# Substitutions in a minibinder against a 4Fe-4S ferredoxin-type protein

Target, a 4Fe-4S ferredoxin-type domain-containing protein: MVNLASDPAIDVTQACVRRRFRFSSCRACADVCPAQAFLLTQGQASIDMARCIACGDCLFVCPVDAITGIKPVKRFVQGDTLVGPFSLQAPTVDELLLWHSQYGIRFIDIAVERSAQWLMALAGLNLALRRYGEPCWSFKHVVGTEINVSRRTLFHVPRDTITPCAVEPGKRRLRQAFSAFSECVPEISLEACRMCGACWRSCPENVIQFADDTLTITAARCTGCGGCAAVCPHQALRLRFDMEPAQTRHIAAHTLTCESCKRTFQALTPEHTRCVLCQHHDFAMRL

Starting binder, 87 residues: MDIIERFIRRNPGKSPEELLLIYEVLQEIVEQYLEKLKGDDDFEDILEGVDSGDVDPKDNDETAEIAEIIAELKKEKEKLEAALENN

Computed backbone of the complex, before any changes:
């Protein structure tokens, strides 16, 4: 219900980075939506229910799992093989990667009909898998051999029940499944950063952490939400999107003495001579 | 062709070497699918009809579309390979 209420309506929750951070530029859901159902404005994200077809593609690309009320499409599995019936619309590559990781899928048995969209999706999948160093998917050779059927193939097919399944969606789960690589790296300008803490206090994936006078950036966890860049008042952060072996960067903070107020402050570069408060005061005095 | 363009747009900012890899992966998956179909007695007739400009009566729209995708991919790969060898 509430204890008597139905399931939640299709909606964008307060976890959405556009809602959390006024200057967020995230467009992940809108960019993937085949029905163009998302309306994105500054500080807002909403779903036009007249357009939405409830396909679930947005669930796989949202970096913070902010979309509710939609369930992933159920698909059919037999062993390590994705089997029919197949939807006319092909899944996203992100969904296919989760079939790879969560169900161990390595083969697909798809008929010729309406296969061109699926072939392109499978090509995108195998491109990503090759970059990850993972085994690519193949088509199961069932037509001549499986129809003419060795005695072993007959006995193998009936042993597994074909049950509709769904993957657990989300960029977070994708990052966990392929953690030897990163798809997005927060890059920080040591010169621009003033150690305000907004980025590491707000990071939902703990990509950016500050402890023991060390700023640590664990790129493998980054879902690319852009919250850190949006919240930084000094514009010290930007995201680089490129698939690469995961790295953890450690940046030691310096304890420095402000030339103006003589208080100590922390900085990521020894080049800072004044704390942020004194820097603003001196600039305003010069105007 | 529109499908190939959409796939390339989802992989923007690529060098010629990266585009060649993208085309190779596309070609590989499409050819693997056609190898799955090779147990079909109609397959060689379909390819001959596409090459000659005549469509085999047993041909279906999806098989012909796939054969056209392969032909276009081979053409685009040849252009990129020539560009890389001359540079």
């Amino acid at each position: 219900m509430v204890n008597l209420a139905s399931d939640p309506a299709i909606d964008v929750t307060q976890a959405c980075v556009r809602r959390r951070f006024r200057f967020s530029s995230c467009r992940a859901c809108a960019d993937v939506c085949p029905a163009q159902a998302f309306l994105l404005t500054q500080g807002q994200a909403s779903i036009d229910m007249a357009r939405c077809i409830a396909c679930g593609d947005c669930l796989f690309v949202c970096p913070v799992d902010a979309i509710t009320g939609i369930k992933p499409v159920k698909r059919f599995v037999q062993g390590d093989t994705l089997v029919g019936p197949f939807s006319l619309q092909a899944p996203t590559v992100d969904e296919l990667l989760l079939w790879h990781s969560q169900y161990g899928i390595r083969f697909i048995d798809i008929a010729v009909e309406r296969s061109a969209q699926w072939l392109m999706a499978l090509a995108g999948l195998n491109l990503a898998l090759r970059r990850y160093g993972e085994p690519c998917w193949s088509f199961k050779h069932v037509v001549g051999t499986e129809i003419n059927v060795s005695r072993r193939t007959l006995f193998h097919v009936p042993r597994d029940t074909i049950t509709p399944c769904a993957v657990e969606p989300g960029k977070r789960r994708l990052r966990q499944a392929f953690s030897a690589f990163s798809e997005c790296v927060p890059e920080i300008s040591l010169e621009a950063c003033r150690m305000c803490g907004a980025c590491w206090r707000s990071c939902p994936e703990n990509v950016i952490q500050f402890a023991d006078d060390t700023l640590t950036i664990t790129a493998a966890r980054c879902t690319g939400c852009g919250g850190c860049a949006a919240v930084c008042p000094h514009q010290a952060l930007r995201l680089r999107f490129d698939m690469e072996p995961a790295q953890t960067r450690h940046i030691a903070a310096h304890t420095l003495t402000c030339e103006s107020c003589k208080r100590t402050f922390q900085a990521l570069t020894p080049e800072h001579t004044r704390c942020v408060l004194c820097q603003h005061h001196d600039f305003a005095m010069r105007l | 062709m529109d499908i190939i363009e959409r796939f390339i747009r989802r992989n923007p900012g690529k060098s010629p070497e990266e585009l060649l890899l993208i085309y190779e992966v596309l070609q590989e998956i499409v050819e693997q699918y056609l190898e799955k179909l090779k147990g079909d007695d109609d397959f060689e007739d379909i390819l001959e009809g596409v090459d000659s400009g005549d469509v085999d009566p047993k041909d279906n729209d999806e098989t012909a579309e796939i054969a056209e995708i392969i032909a276009e991919l081979k053409k685009e790969k040849e252009k990129l390979e020539a560009a890389l060898e001359n540079n």

The site centres on a target helix running from Ala116 to Arg131. It offers a largely nonpolar face, including Leu119, Met120, Ala123 and Leu127, with Val112 and Phe139 on neighbouring loops. The starting binder meets it mainly with its first two helices.

Every structure and binding change here is a computational prediction, not an experimental observation. Each trial alters the template, meaning the best design so far. Substituted residues are the binder's, and their contact partners are the target's.

## Trial 1: tyrosine in place of Glu28

Glu28, in the binder's second helix, forms a salt bridge with target Arg130. Does tyrosine here reduce the binder's hold?

Result: Yes, the predicted hold is greatly reduced, and no reliable pose emerges. Tyrosine has no negative charge to offer Arg130, so losing the salt bridge is the likely cause.

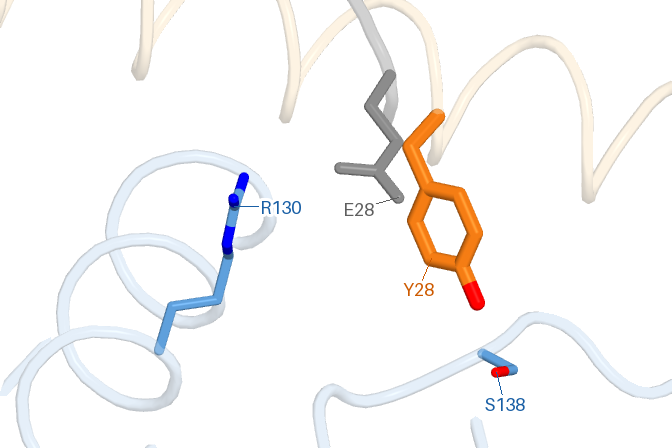
Tyrosine in place of Glu28 near target Arg130 and Ser138, with the old side chain gray, the new one orange and target residues blue. Each close-up shows one of several predicted models, with close polar atoms joined by dashes; the discussion ignores those that don't recur across predictions.

## Trial 2: histidine in place of Leu26, phenylalanine in place of Tyr33

In the second helix, Leu26 rests on target Met120 and Ala123. Tyr33 touches Val112, Leu119 and Phe139 and hydrogen-bonds to the Val112 backbone. Is this variant worse at binding than the template?

Result: Yes, it is predicted to be far worse, with no dependable placement on the target. Histidine brings polarity to a greasy patch and phenylalanine lacks the bonding hydroxyl. Either could be responsible.

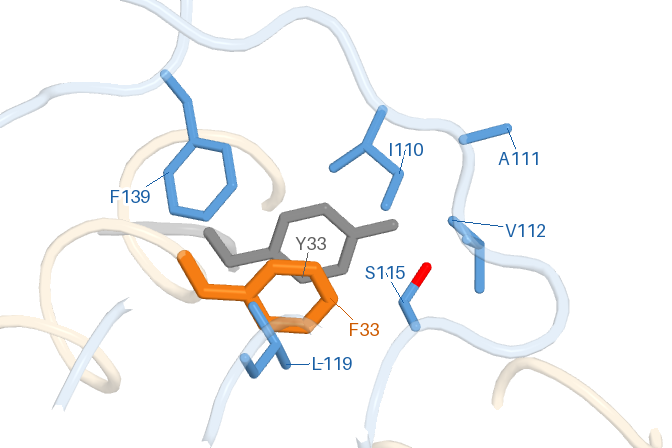
Phenylalanine in place of Tyr33, overlaid on the template's pose near target Val112, Leu119 and Phe139.

## Trial 3: arginine in place of Lys36

Lys36, further along that helix, pairs with target Asp109, hydrogen-bonds to the Ile110 backbone and leans on Phe139. What will arginine do to target engagement?

Result: Probably no change in predicted engagement. Arginine, also long and positive, keeps all these contacts. The template stays.

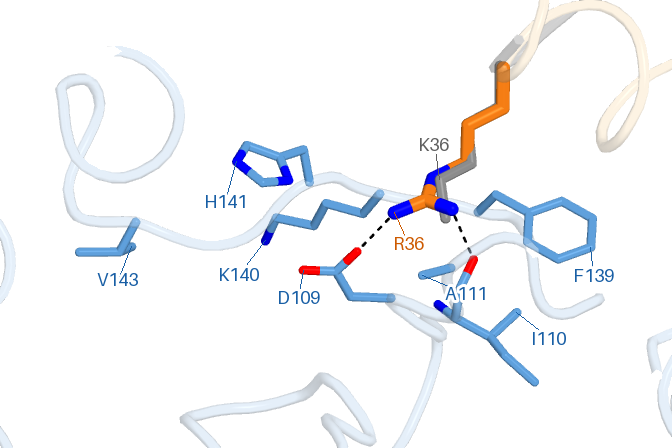
Arginine in place of Lys36 near target Asp109, Ile110 and Phe139.

## Trial 4: serine in place of Phe7, leucine in place of Gln32

Phe7, in the first helix, covers target Ala123 and Gly124. Gln32, in the second, touches Ser138 and Phe139 and bonds to the latter's backbone. What consequence does this pair have for binding?

Result: Essentially none; predicted binding is about unchanged, and the template stays. The pose shifts, Ser7 meets Met120, and Leu32 makes no lasting contact. New packing, such as binder Leu26 against target Leu119, may offset the losses.

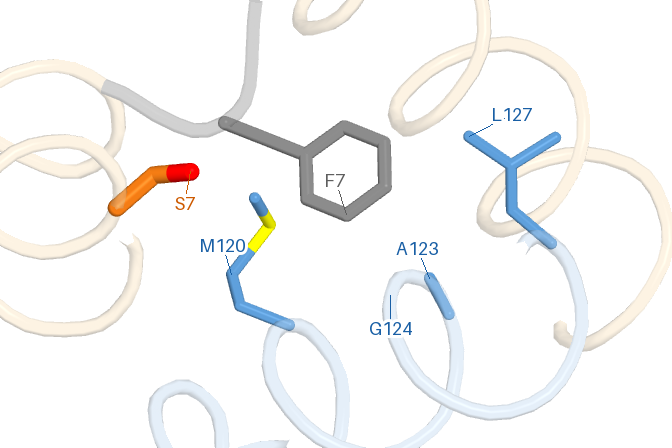
Serine in place of Phe7 near target Met120, Ala123 and Gly124.

## Trial 5: phenylalanine in place of Ile3, methionine in place of Ile29

Ile3, in the first helix, touches target Ala116 and Met120. Ile29, in the second, touches Leu122, Ala123 and Phe139. How would you characterise this pair's impact on the bound state?

Result: The modelled bound state is greatly stabilised, and this variant becomes the template. Phe3 adds contact with Gln117, and Met29 with Asn126. The pose shifts, so binder Phe7 reaches target Val93 and Ala121 and binder Arg10 pairs with target Asp57, while binder Tyr33 loses its backbone hydrogen bond. The longer side chains may allow better seating, but neither can be credited alone.

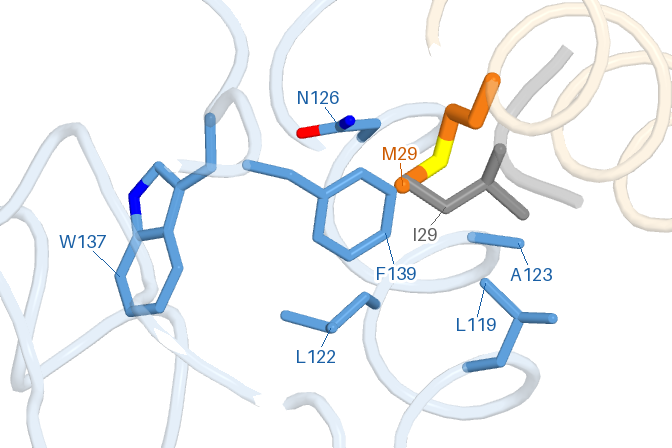
Methionine in place of Ile29 near target Leu122, Ala123, Asn126 and Phe139.

## Trial 6: tryptophan in place of Glu62

Glu62, in the fourth helix, lies against target Glu113, which is also negative. Is tryptophan here deleterious to binding?

Result: Yes, it is predicted to be deleterious. Trp62 finds no stable partner, and binder Phe7 loses target Val93 and Ala121. The bulky ring may disturb the binder's seating, outweighing any relief from repulsion.

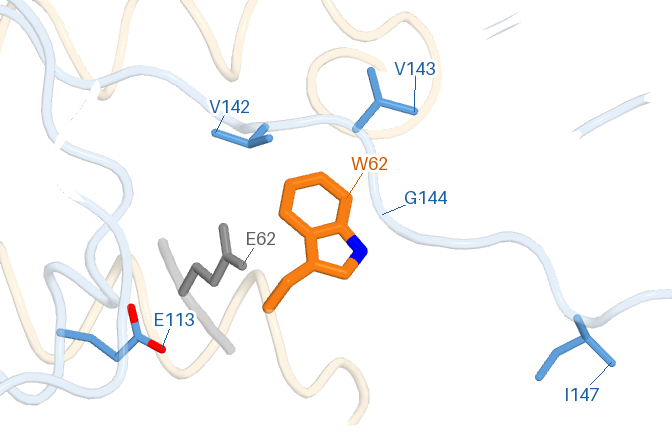
Tryptophan in place of Glu62 near target Glu113 and Val143.

## Trial 7: tyrosine in place of Phe7

Phe7 now sits against target Val93, Met120 and Ala121. Does tyrosine here loosen the binder's hold?

Result: No, the predicted hold is about the same, so the template stays. Tyr7 keeps those partners and adds Gly124, suggesting room for a hydroxyl but little benefit from it.

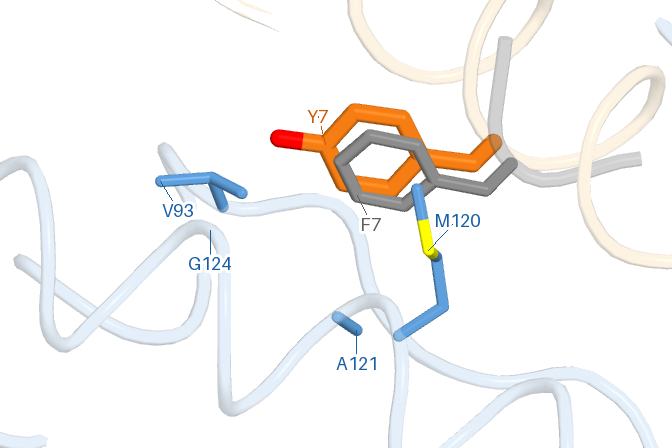
Tyrosine in place of Phe7 near target Val93, Met120, Ala121 and Gly124.

## Trial 8: methionine in place of Phe3

Phe3 lies across target Ala116, Gln117 and Met120. Is the methionine variant worse at binding than the template?

Result: No, they are comparable in the prediction, and Phe3 stays. Met3 retains only Ala116, while binder Leu26 gains target Met120. An aromatic ring seems unnecessary here.

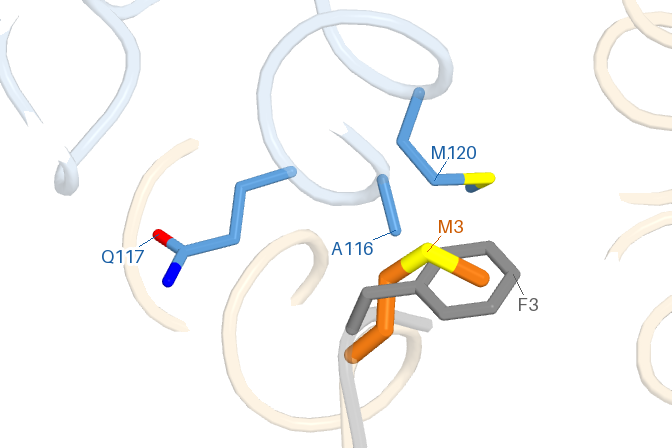
Methionine in place of Phe3 near target Ala116, Gln117 and Met120.

## Trial 9: methionine in place of Ile69

Ile69, in the fourth helix, only grazes target Val112, Glu113 and Leu119. What do you predict for engagement with methionine here?

Result: Probably stronger engagement, and this variant becomes the template. Met69 settles against Ala116 and Leu119, and binder Leu26 gains target Met120. The longer, flexible side chain likely reaches nonpolar surface that branched isoleucine cannot cover.

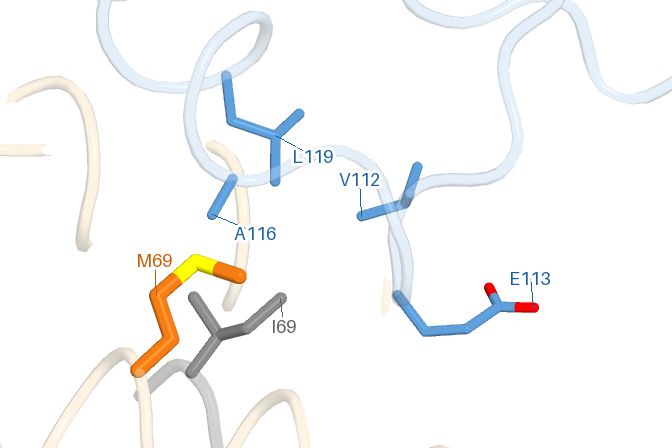
Methionine in place of Ile69 near target Val112, Ala116 and Leu119.

## Trial 10: tyrosine in place of Arg9, phenylalanine in place of Tyr33

Arg9, in the first helix, brushes target Asp31 and Val32. Tyr33 now rests on Val112 and Phe139. What consequence does this pair have for binding?

Result: Predicted binding becomes much weaker. Yet Phe33 keeps both partners, and Tyr9 touches Pro34 and bonds to the Cys33 backbone. Binder Val25 loses target Arg130, but the contacts hardly explain so large a drop. Phe33 also features in trial 2, though neither trial isolates it.

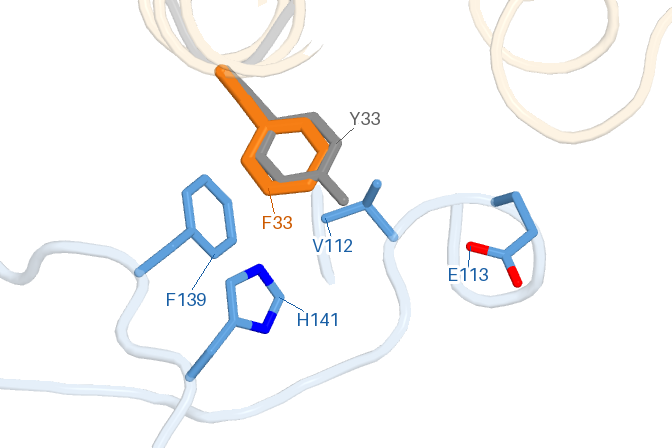
Phenylalanine in place of Tyr33 near target Val112 and Phe139.

## Trial 11: threonine in place of Arg6, alanine in place of Glu65

Arg6, in the first helix, touches target Gln117. Glu65, in the fourth, skims Glu113 and Arg114. How does this pair affect the bound state?

Result: The modelled bound state is essentially unaltered, and the template stays. Thr6 still touches Gln117 and Ala65 still skims Glu113, so neither charge appears essential.

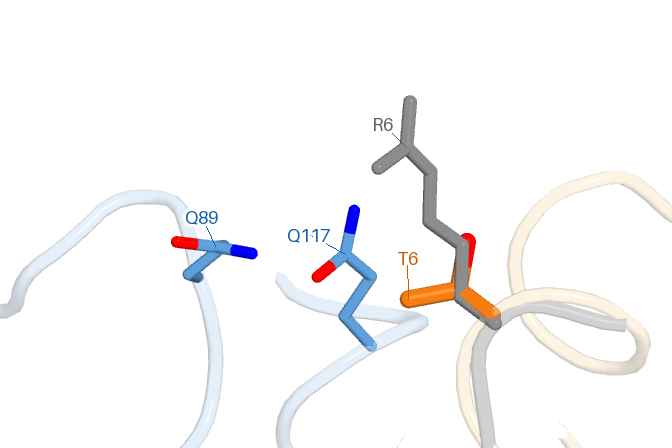
Threonine in place of Arg6 near target Gln89 and Gln117.

## Trial 12: threonine in place of Asn11, tryptophan in place of Ile22

Asn11, in a binder loop, touches target Thr92 and Val93 and bonds to the Val93 backbone. Ile22, in the second helix, nestles among Met120, Ala123, Gly124 and Leu127. Is this pair deleterious to binding?

Result: Yes, severely so in the prediction. Thr11 loses its grip, and Trp22 bonds to the Met120 backbone but gives up Gly124 and Leu127. The binder's first helix loses target Gln117 and Val93. The missing loop bond, an oversized ring or both may be responsible.

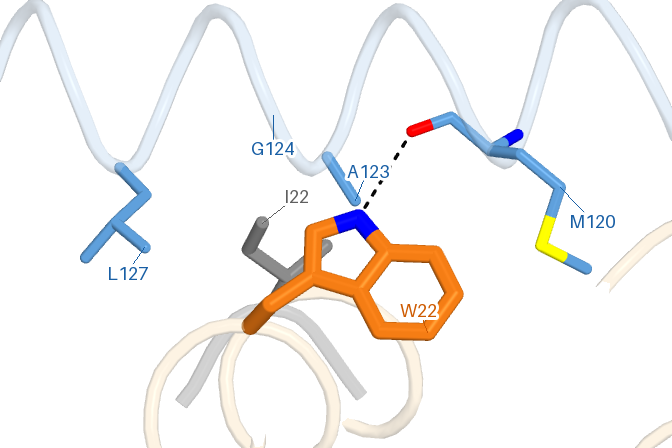
Tryptophan in place of Ile22 near target Met120, Ala123, Gly124 and Leu127.

## Trial 13: serine in place of Glu62

Glu62 still faces the like-charged target Glu113. Does serine here reduce the binder's hold?

Result: No, the predicted hold is essentially unaffected, and the template stays. Ser62 touches Glu113 without repelling it. Together with trial 6, this suggests that the repulsion costs little and that bulk matters more.

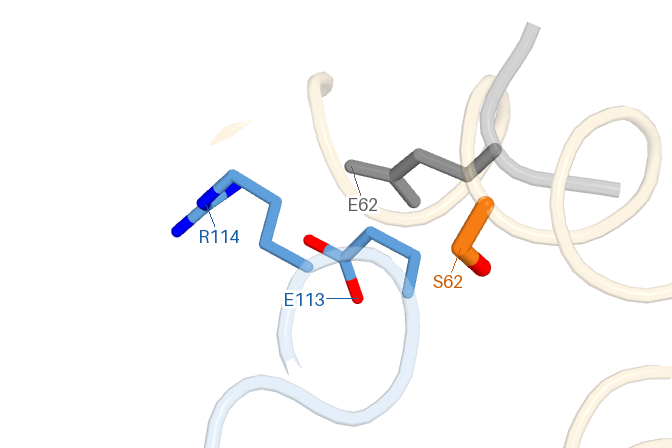
Serine in place of Glu62 near target Glu113 and Arg114.

## Trial 14: alanine in place of Pro12, arginine in place of Tyr23

Pro12, in the binder loop, touches target Val32. Tyr23, in the second helix, touches Met120. Is this variant worse at binding than the template?

Result: Yes, it is predicted to be far worse. Neither new residue holds a contact, the pose shifts, and binder Lys14 comes near the like-charged target Arg131. A looser loop or the loss of aromatic packing could contribute.

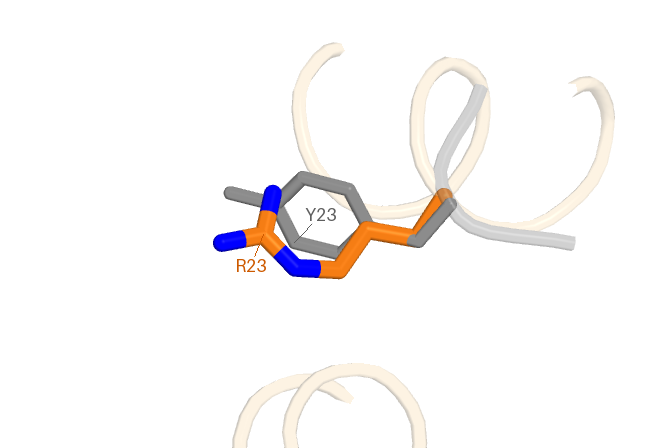
Arginine in place of Tyr23, with the old binder overlaid on the new pose and no target residue near enough to draw.

## Trial 15: leucine in place of Ile22

Ile22 fits against target Met120, Ala123, Gly124 and Leu127. What will its isomer leucine do to engagement?

Result: Probably much weaker engagement. Leu22 keeps only Ala123 and Leu127, and the binder's first helix again loses target Gln117 and Val93. Since size and hydrophobicity barely change, isoleucine's shape, branching close to the backbone, seems to matter.

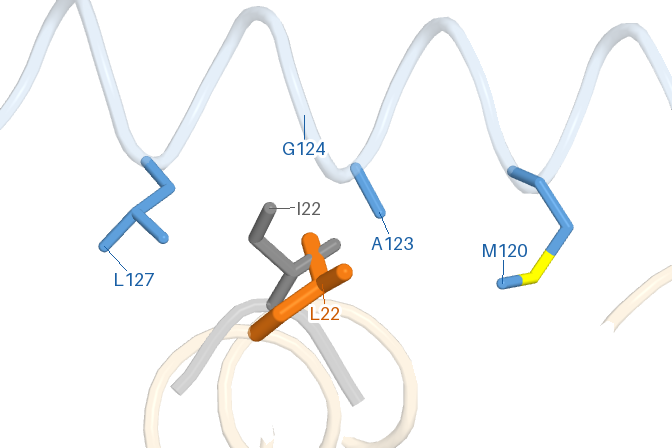
Leucine in place of Ile22 near target Met120, Ala123, Gly124 and Leu127.

## Trial 16: glutamine in place of Met29, glutamate in place of Asp40

Met29 rests on target Leu122, Ala123 and Phe139. Asp40, also in the second helix, has no regular target partner. What consequence does this pair have for binding?

Result: Predicted binding becomes much weaker. Gln29 keeps those neighbours and bonds to the Leu122 and Ala123 backbones, while Glu40 stays out of contact. Burying a polar amide may cost more than its bonds return, though the two substitutions are not separated.

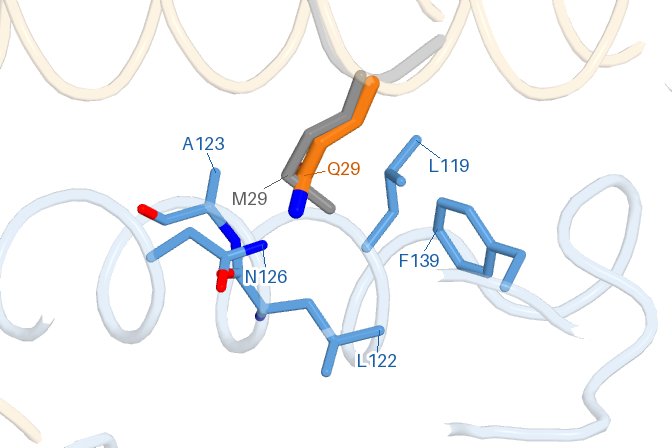
Glutamine in place of Met29 near target Leu122, Ala123 and Phe139.

## The overall best design

The best design comes from trial 9 and carries Phe3, Met29 and Met69. It is predicted to bind far better than the start, with a confidently modelled interface.

Final binder: MDFIERFIRRNPGKSPEELLLIYEVLQEMVEQYLEKLKGDDDFEDILEGVDSGDVDPKDNDETAEIAEMIAELKKEKEKLEAALENN

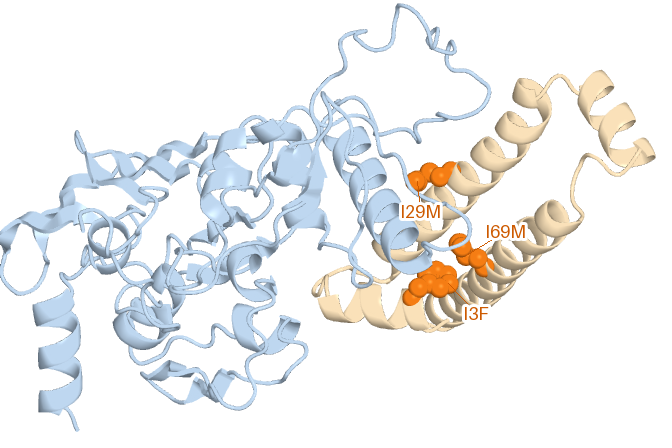
The whole final complex, with the target pale blue, the binder pale orange and side chains that differ from the start as orange spheres.

## What this target wants from a binder

The predictions favor close nonpolar packing along the target helix from Ala116 to Leu127. Binder positions 22, 25, 26 and 29 form the centre, flanked by 3, 7, 33 and 69. They favor isoleucine specifically at 22, methionine at 69 and, on evidence from paired substitutions, methionine at 29. Phenylalanine or methionine serves at 3, and phenylalanine or tyrosine at 7.

Around this patch, the favored design pairs binder Glu28, Glu18 and Arg10 with target Arg130, Arg131 and Asp57 respectively. Only Glu28 is tested, and its charge looks worth keeping. Binder positions 6, 36, 62 and 65 tolerate some change.

The predictions argue against leucine at 22, tyrosine at 28 and tryptophan at 62. Less certainly, because the substitutions come in pairs, they discourage tryptophan at 22, polar residues at 26 and 29, and replacing the binder's Arg9, Asn11, Pro12, Tyr23 or Tyr33.